Nanobody variants against the universal stress protein TeaD

The surface covered by the nanobody was a stretch of helices and loops lying beside a short segment of strand. It offered a mixture of nonpolar side chains, polar groups and accessible backbone. It belonged to TeaD, a TRAP-T-associated universal stress protein from Methanomicrobiales.

Target sequence: MYEKILLATDGSENARRAAGEAVRLAKQLSSQVILVYIFSNPPSQSRMAKANFDVHSILEEDAKIAIKDTIDLFEAEALPYTLKVGIGDPAAEITDIAGKENADLVVIGSRGLGAIKGAVIGSVSQKVASRVTCPIMIVK

Starting nanobody: EVQLVESGGGLVQPGRSLTLSCAASGFTFSTGEAGWYRQAPGKQRELVAAIFRSITYYADSVKGRFTISRDNAKNSIYLQMNSLRPEDTALYYCAAQYPDEAERYWGQGTQVTVSS

The two are predicted to dock like this:
């Protein structure tokens, strides 16, 4: 039951609460957790040239900074995790990674940094919920 | 299964041109990073040119002479090599990687020999 949990985060406060729920589940269930952070844009050409065009490593470093508090939470609890990064449309990328990783549960915040004021469920969360084939937990 | 297949290598005289091609199956160049690497005998493999979305990169040794391009409809990348020099002699590899994966995929390589 929920052997592989995908936690999608954008570093927002709502995503931080979702991280808290993922930690609690992973502790109870001894689950593997996949942290997913999606960038809107690729790194600048200057940064890619400096890194010998290793785009993946640049994105991993940037993601660790962006979601440091979430990573700290997992590390404080000695919970194993794998960081996955992507570039593009968050709903499409999250759904793709969930499929590739055979996630048993997707955990996501109800809103993100770009959430429309007054919306109960943000567009990324709604799209992911309609697209993934495993259970989804939307955390308010 | 990812397969990258290079073609277009050969023996050419200094100052001439070649076009290398790499066709992919199991990998989509429009969403991933791709590039050309080369390895001369006794030397380390080096990045020559790369493309990711609209961003390109060239090693200093080839700037102004080589051009990388991508054809999304054919799921292929190309390396146009102009003004070839003997020091461009190497085995040229196509490589590709998705931003969300640490694994980099490689072709078998195609030999380019620049000699009079």
């Amino acid at each position: 039951m929920y052997e592989k949990i995908l936690l999608a985060t954008d570093g927002s406060e709502n995503a931080r609460r979702a991280a808290g729920e993922a930690v609690r589940l992973a502790k109870q269930l001894s689950s593997q957790v996949i942290l997913v952070y999606i960038f809107s844009n690729p790194p600048s050409q200057s940064r890619m040239a400096k890194a010998n065009f290793d785009v993946h490593s640049i994105l991993e470093e940037d993601a660790k900074i962006a979601i440091k508090d979430t990573i700290d939470l997992f590390e404080a609890e000695a919970l194993p995790y794998t960081l996955k990064v992507g570039i593009g449309d968050p709903a499409a990328e999250i759904t793709d990674i969930a499929g590739k990783e055979n996630a048993d549960l997707v955990v996501i915040g109800s809103r993100g940094l770009g959430a429309i004021k007054g919306a109960v469920i943000g567009s990324v969360s709604q799209k992911v919920a309609s697209r993934v084939t495993c259970p989804i937990m939307i955390v308010k | 299964e990812v397969q990258l297949v290079e073609s277009g290598g050969g023996l050419v005289q200094p100052g001439r041109s070649l076009t290398l091609s790499c066709a992919a199956s199991g990998f989509t160049f429009s969403t991933g990073e791709a590039g050309w690497y080369r390895q001369a005998p006794g030397k380390q493999r080096e990045l020559v040119a790369a493309i990711f979305r609209s961003i390109t990169y060239y090693a200093d040794s080839v700037k102004g002479r080589f051009t990388i391009s991508r054809d999304n409809a054919k799921n292929s990348i190309y390396l146009q090599m102009n003004s070839l020099r003997p020091e461009d002699t190497a085995l040229y590899y196509c490589a590709a990687q998705y931003p969300d994966e640490a694994e980099r995929y490689w072709g078998q390589g195609t030999q380019v020999t620049v000699s009079s």

Every structure and binding outcome here came from prediction, not measurement. In the starting model, CDR2 lay across target P42 to V55 and reached target I87, while CDR1 met target F53 and CDR3 met target H56. Each round mutated the best nanobody so far, called the parent, and was judged against it.

Round 1 made Y57N in CDR2, where the tyrosine had rested against target A49 and F53. Predicted binding was greatly reduced, and the variant could not be placed reliably on the target. The small, polar asparagine probably could not replace the ring as a cover for these nonpolar residues.

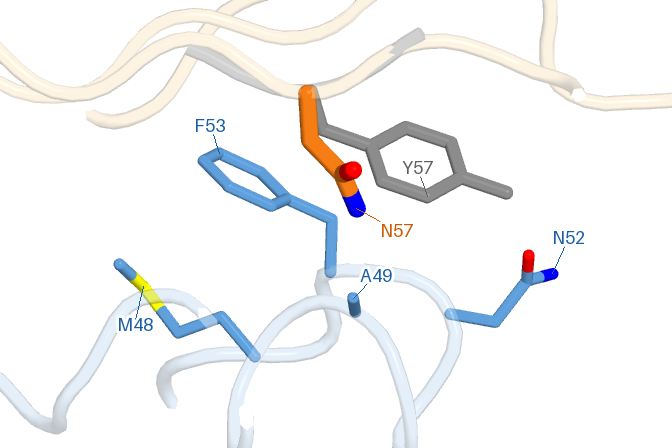
Y57N laid onto the parent's pose near target A49 and F53, with the old side chain gray, the new one orange and target residues blue. Each close-up shows one of several predicted models, with close polar atoms joined by dashes; some don't hold up in repeat predictions, and the text doesn't count them.

Round 2 introduced D100N/A102P in CDR3. D100 had only grazed target H56, K84, V85 and K100, and A102 had grazed target H56. Predicted binding improved, and this variant became the parent. P102 now sat against target H56, while N100 remained in light contact. Proline may have steadied the loop, and losing a charge may have helped, but the two effects were not separated.

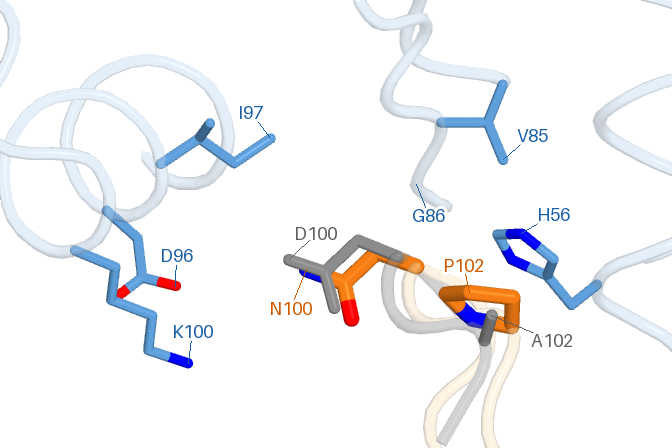
D100N/A102P near target H56, V85 and G86.

Round 3 tried Y57Q/P99I/N100W. Y57 had covered target A49 and F53, P99 had touched target I87 and hydrogen-bonded through its backbone to target H56, and N100 had brushed the target strand. The combination was expected to hurt. Q57 bonded to the backbone of target A49, and I99 spread onto target V55, L59 and G86. However, binder Y37 and R104 lost their bonds to the backbone of target N52 and F53, which may have outweighed those gains.

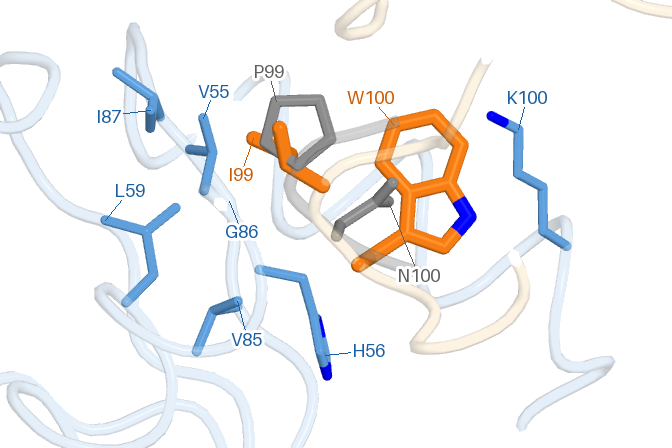
P99I/N100W near target V55, H56, L59 and I87.

In round 4, I55W/N100W/E101M changed a CDR2 isoleucine lying against target Q45 and M48, the lightly engaged N100, and a glutamate whose backbone bonded to target H56. Predicted binding fell sharply, and no dependable model of the complex emerged. Crowding by one or both tryptophans was plausible, though there were no contacts to confirm it.

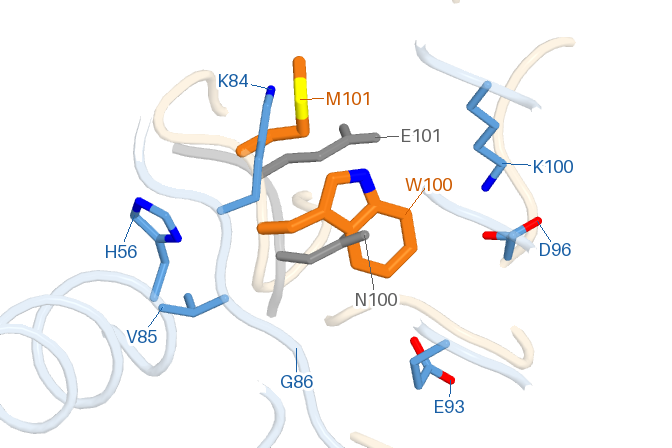
N100W/E101M near target H56, V85 and E93.

Round 5 made the single mutation E33I in CDR1, where glutamate had lain against target F53 and V55. Predicted binding was greatly improved, and the mutation was carried forward. Isoleucine kept the same neighbors, while binder Q97 gained hydrogen bonds to the backbone of target V55 and H56, and binder R104 moved its backbone partner from target F53 to N52. Burying a carboxylate against nonpolar groups is costly, so a hydrocarbon side chain probably suited this patch much better.

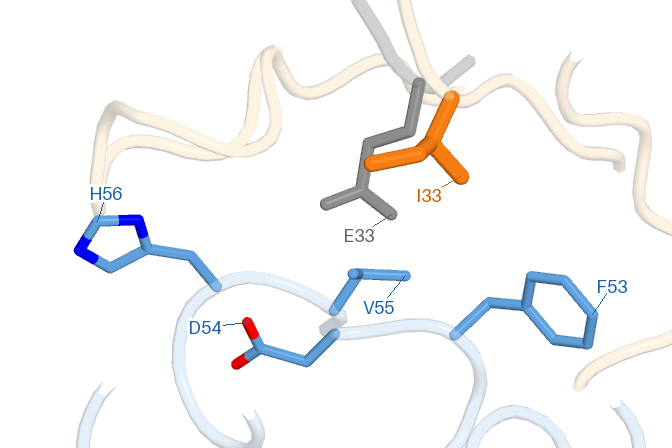
E33I beside target F53 and V55.

Round 6 tested Y57H/P99Y. In the new parent, Y57 touched target Q45, A49 and F53, and P99 still met target H56 and I87. Predicted binding was reduced. Y99 made broad contact, including a bond to the backbone of target I87, but H57 did not reach target Q45, and binder Q97 lost its bonds to target D54 and V55. As in round 3, new contacts seemed to come at the expense of existing ones.

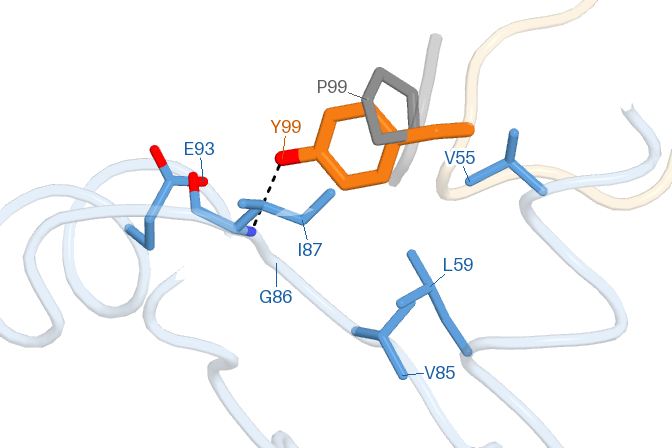
P99Y among target V55, L59, G86 and I87.

Round 7, P99N/N100D, replaced the same proline along with an asparagine that now rested on target G86. The pair was expected to hurt badly. N99 bonded to the backbone of target I87 but lost the bond to target H56, and D100 lay close to target E93. Repulsion between the two carboxylates and a looser loop were both likely contributors.

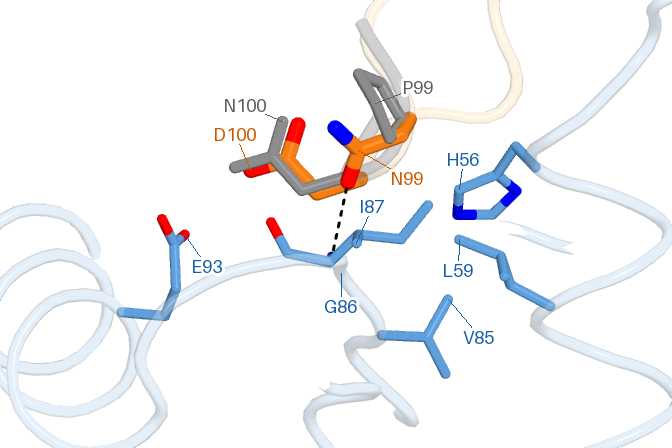
P99N/N100D near target H56, I87 and E93.

Round 8 combined T56I/Q97Y/E101Y. The backbones of T56 and E101 had bonded to target Q45 and H56 respectively, and Q97 in CDR3 had bonded to target D54 and the backbone of target V55 and H56. The result was reduced predicted binding. I56 and Y101 kept their backbone bonds, and Y101 added a bond to target K100. Y97 bonded to the backbone of target F53 and V55 but gave up target D54 and H56, perhaps the most costly difference.

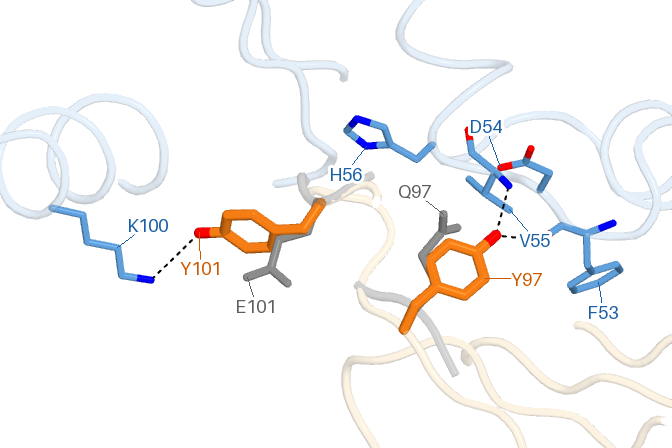
Q97Y/E101Y near target F53, D54, V55, H56 and K100.

Round 9 made F52W/P102L. F52 in CDR2 had sat against target P42 and I87, and P102 against target H56. Predicted binding dropped steeply. The tryptophan additionally reached target P43, M48 and V55, and the leucine still met target H56, yet binder Q97 lost its bonds to the target backbone. The larger ring or the loss of proline may have shifted CDR3.

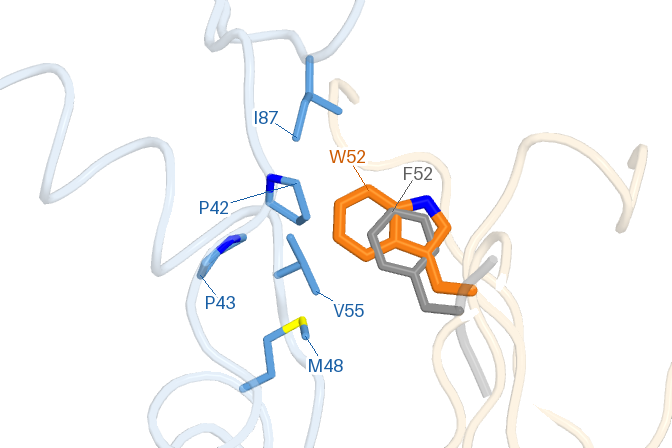
F52W among target P42, P43, M48, V55 and I87.

Round 10 examined E101N, at a position that had bonded to target H56 through its backbone. Predicted binding was essentially unchanged, and the parent was retained. Asparagine made the same bond, suggesting that the side chain mattered little.

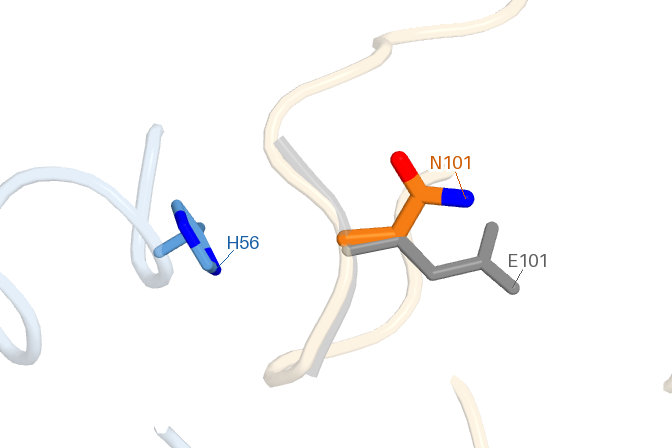
E101N beside target H56.

In round 11, I33V/F52L/Q97Y altered the isoleucine on target F53 and V55, the phenylalanine on target P42 and I87, and the glutamine bonded to target D54 through H56. Together they were expected to hurt severely. V33 kept its partners, but L52 traded its own for target M48 and V55, and Y97 bonded as in round 8. Binder Y37 and E101 also lost hydrogen bonds. The contacts pointed toward positions 52 and 97 without isolating either.

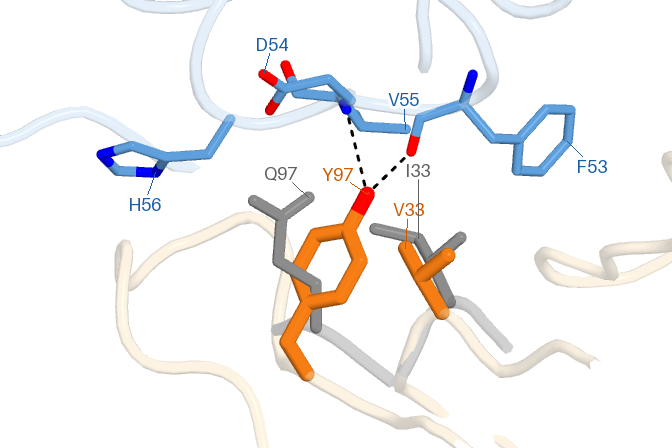
I33V/Q97Y near target F53, D54, V55 and H56.

Round 12 applied Y57T/P99F to the tyrosine on target Q45, A49 and F53 and the proline at target H56 and I87. A large reduction in predicted binding followed. T57 retained only target F53. F99 lay broadly over target V55, L59 and the strand but lacked the backbone bond to target H56, and binder Q97 again lost bonds. The added nonpolar contact apparently could not repay these losses.

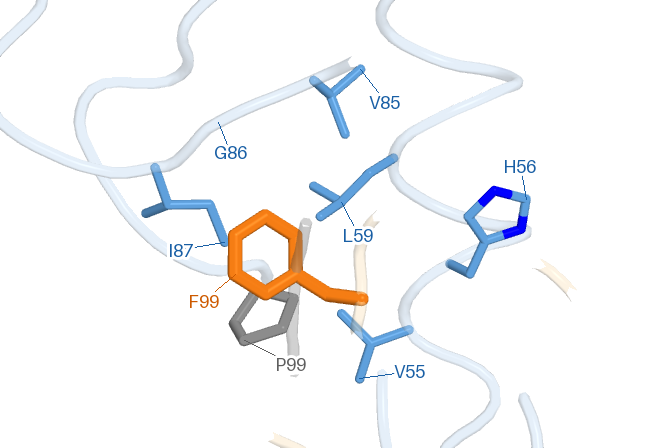
P99F among target V55, L59, V85 and I87.

Round 13 made Q97N alone, shortening by one methylene the side chain that had bonded to target D54, V55 and H56. Predicted binding was reduced. Asparagine merely brushed target F53 and H56, so the amide probably needed glutamine's length to reach its partners.

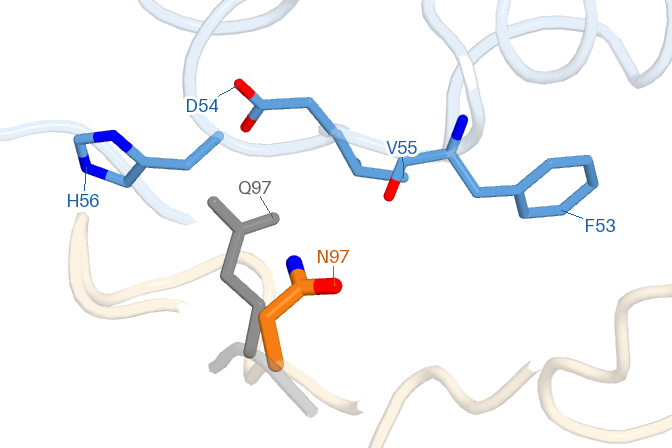
Q97N near target D54, V55 and H56.

Round 14 introduced I33V/Y98N/E101L. I33 had lain on target F53 and V55, Y98 had skimmed target H56, and the E101 backbone had bonded to that histidine. The set was expected to help, and it became the parent. V33 and L101 preserved the earlier contacts, while N98 had no consistent partner. Binder Q97 settled against target D54, and binder P99 shifted from target I87 to V55. These small adjustments did not clearly explain the gain.

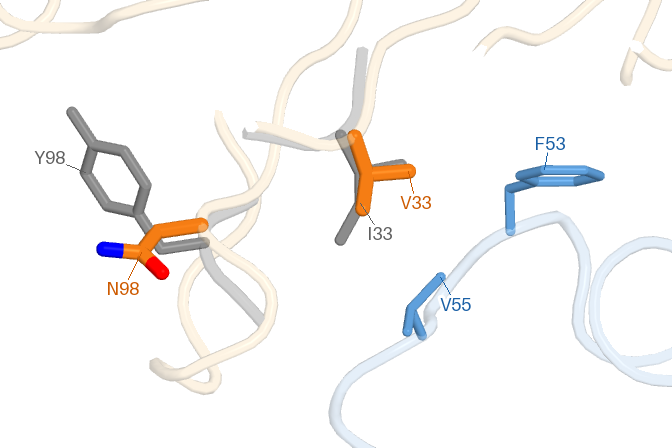
I33V/Y98N with target F53 and V55.

Round 15 tried I55F/T56R in CDR2. I55 had touched target P42, Q45 and M48, and the T56 backbone had bonded to target Q45. Predicted binding stayed about the same, and the parent was kept. R56 preserved the backbone bond, F55 touched only target M48, and binder Y57 lost contact with target Q45. This edge of the interface seemed to tolerate some rearrangement.

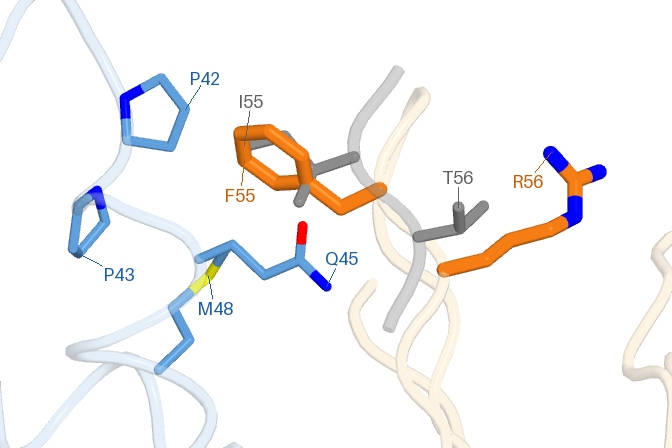
I55F/T56R near target P42, Q45 and M48.

Round 16, L101E, restored glutamate where the leucine backbone had bonded to target H56. Predicted binding was effectively unchanged, so leucine stayed. The bond persisted, as in round 10. This suggested that the gain in round 14 had come from I33V, Y98N or both.

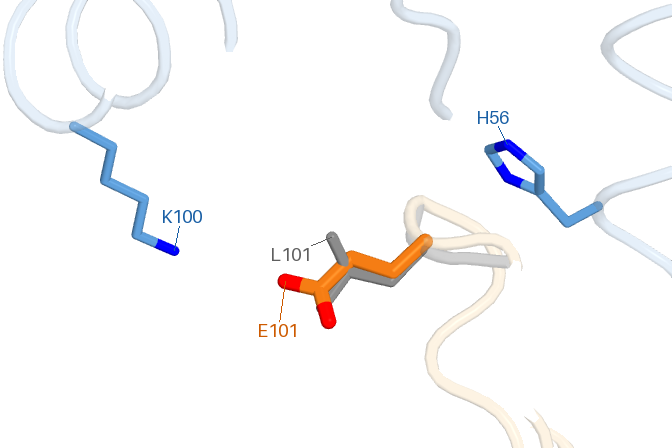
L101E near target H56 and K100.

Round 17 made F52V/T56H. F52 had contacted target P42, M48 and I87, and T56 had held its backbone bond to target Q45. Predicted binding was much reduced. Valine did not reach target I87, and the new histidine made no lasting contact. Binder L47 and A50 also came away from the target loop at N52 and F53, while binder Y37 moved against it. The smaller residue at 52 may have let the whole nanobody shift.

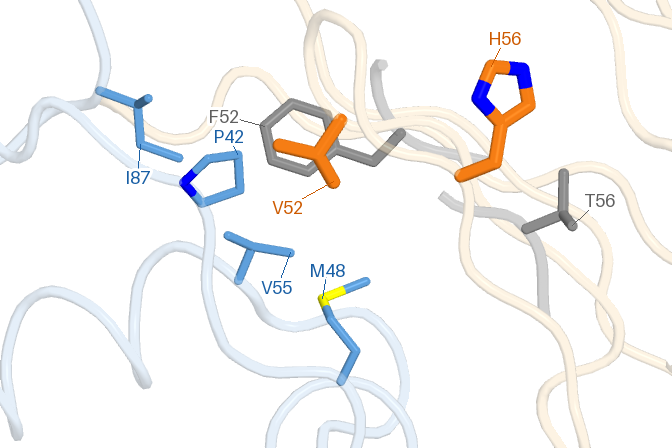
F52V/T56H near target P42, M48 and I87.

Round 18 combined T56P/P99S/R104Y. T56 had bonded to target Q45, P99 had met target V55 and H56, and R104 in CDR3 had bonded to the backbone of target N52 while lying against target D54. These mutations were expected to hurt. P56 and S99 kept the old contacts, but Y104 bonded to the backbone of target F53 instead, and binder L47 and I55 lost contacts. Altered loop shapes, or removal of a positive charge beside target D54, could have been responsible.

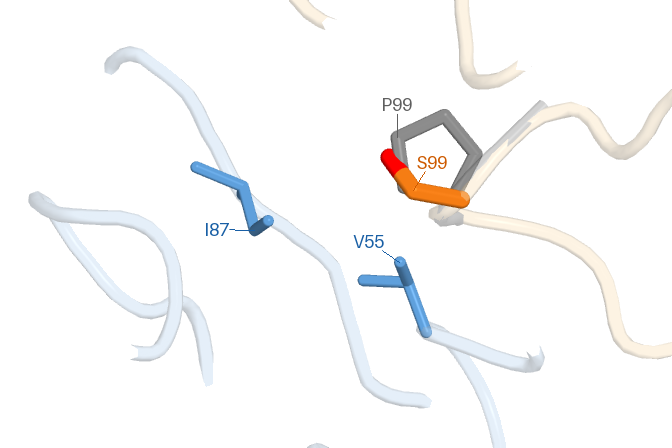
P99S near target V55 and I87.

The best design was therefore the variant from round 14, which differed from the start by E33V/Y98N/D100N/E101L/A102P. Its predicted binding was greatly improved over the start, and its interface was modelled with confidence.

Final nanobody: EVQLVESGGGLVQPGRSLTLSCAASGFTFSTGVAGWYRQAPGKQRELVAAIFRSITYYADSVKGRFTISRDNAKNSIYLQMNSLRPEDTALYYCAAQNPNLPERYWGQGTQVTVSS

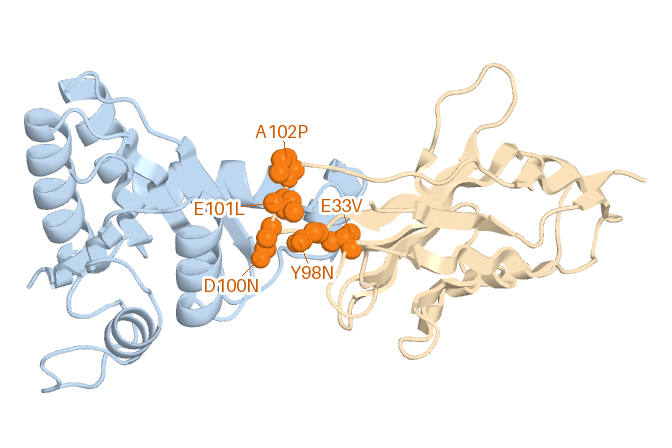
The final complex, with the target pale blue, the binder pale orange and side chains that differ from the start as orange spheres.

Overall, the predictions favored a nonpolar surround for target F53 and V55: valine or isoleucine at binder position 33, supported by L47, A50 and the ring of Y57. They favored phenylalanine at binder position 52, against target P42, M48 and I87. Variants with larger or smaller residues there all fared much worse, although each carried other mutations.

Around this core, the favored designs hydrogen-bonded to the target backbone. Binder Q97 reached target V55 and H56, binder Y37 and R104 held target N52, and in the final model binder N100 bonded to target I87 as well as to the side chain of target E93. Prolines at binder positions 99 and 102 accompanied the best results, while position 101, which bonded through its backbone, accepted varied side chains. The predictions argued against a buried charge at 33, a shortened side chain at 57 or 97 and, less directly, an acid at 100 or bulky residues that added contact while disturbing the existing hydrogen bonds.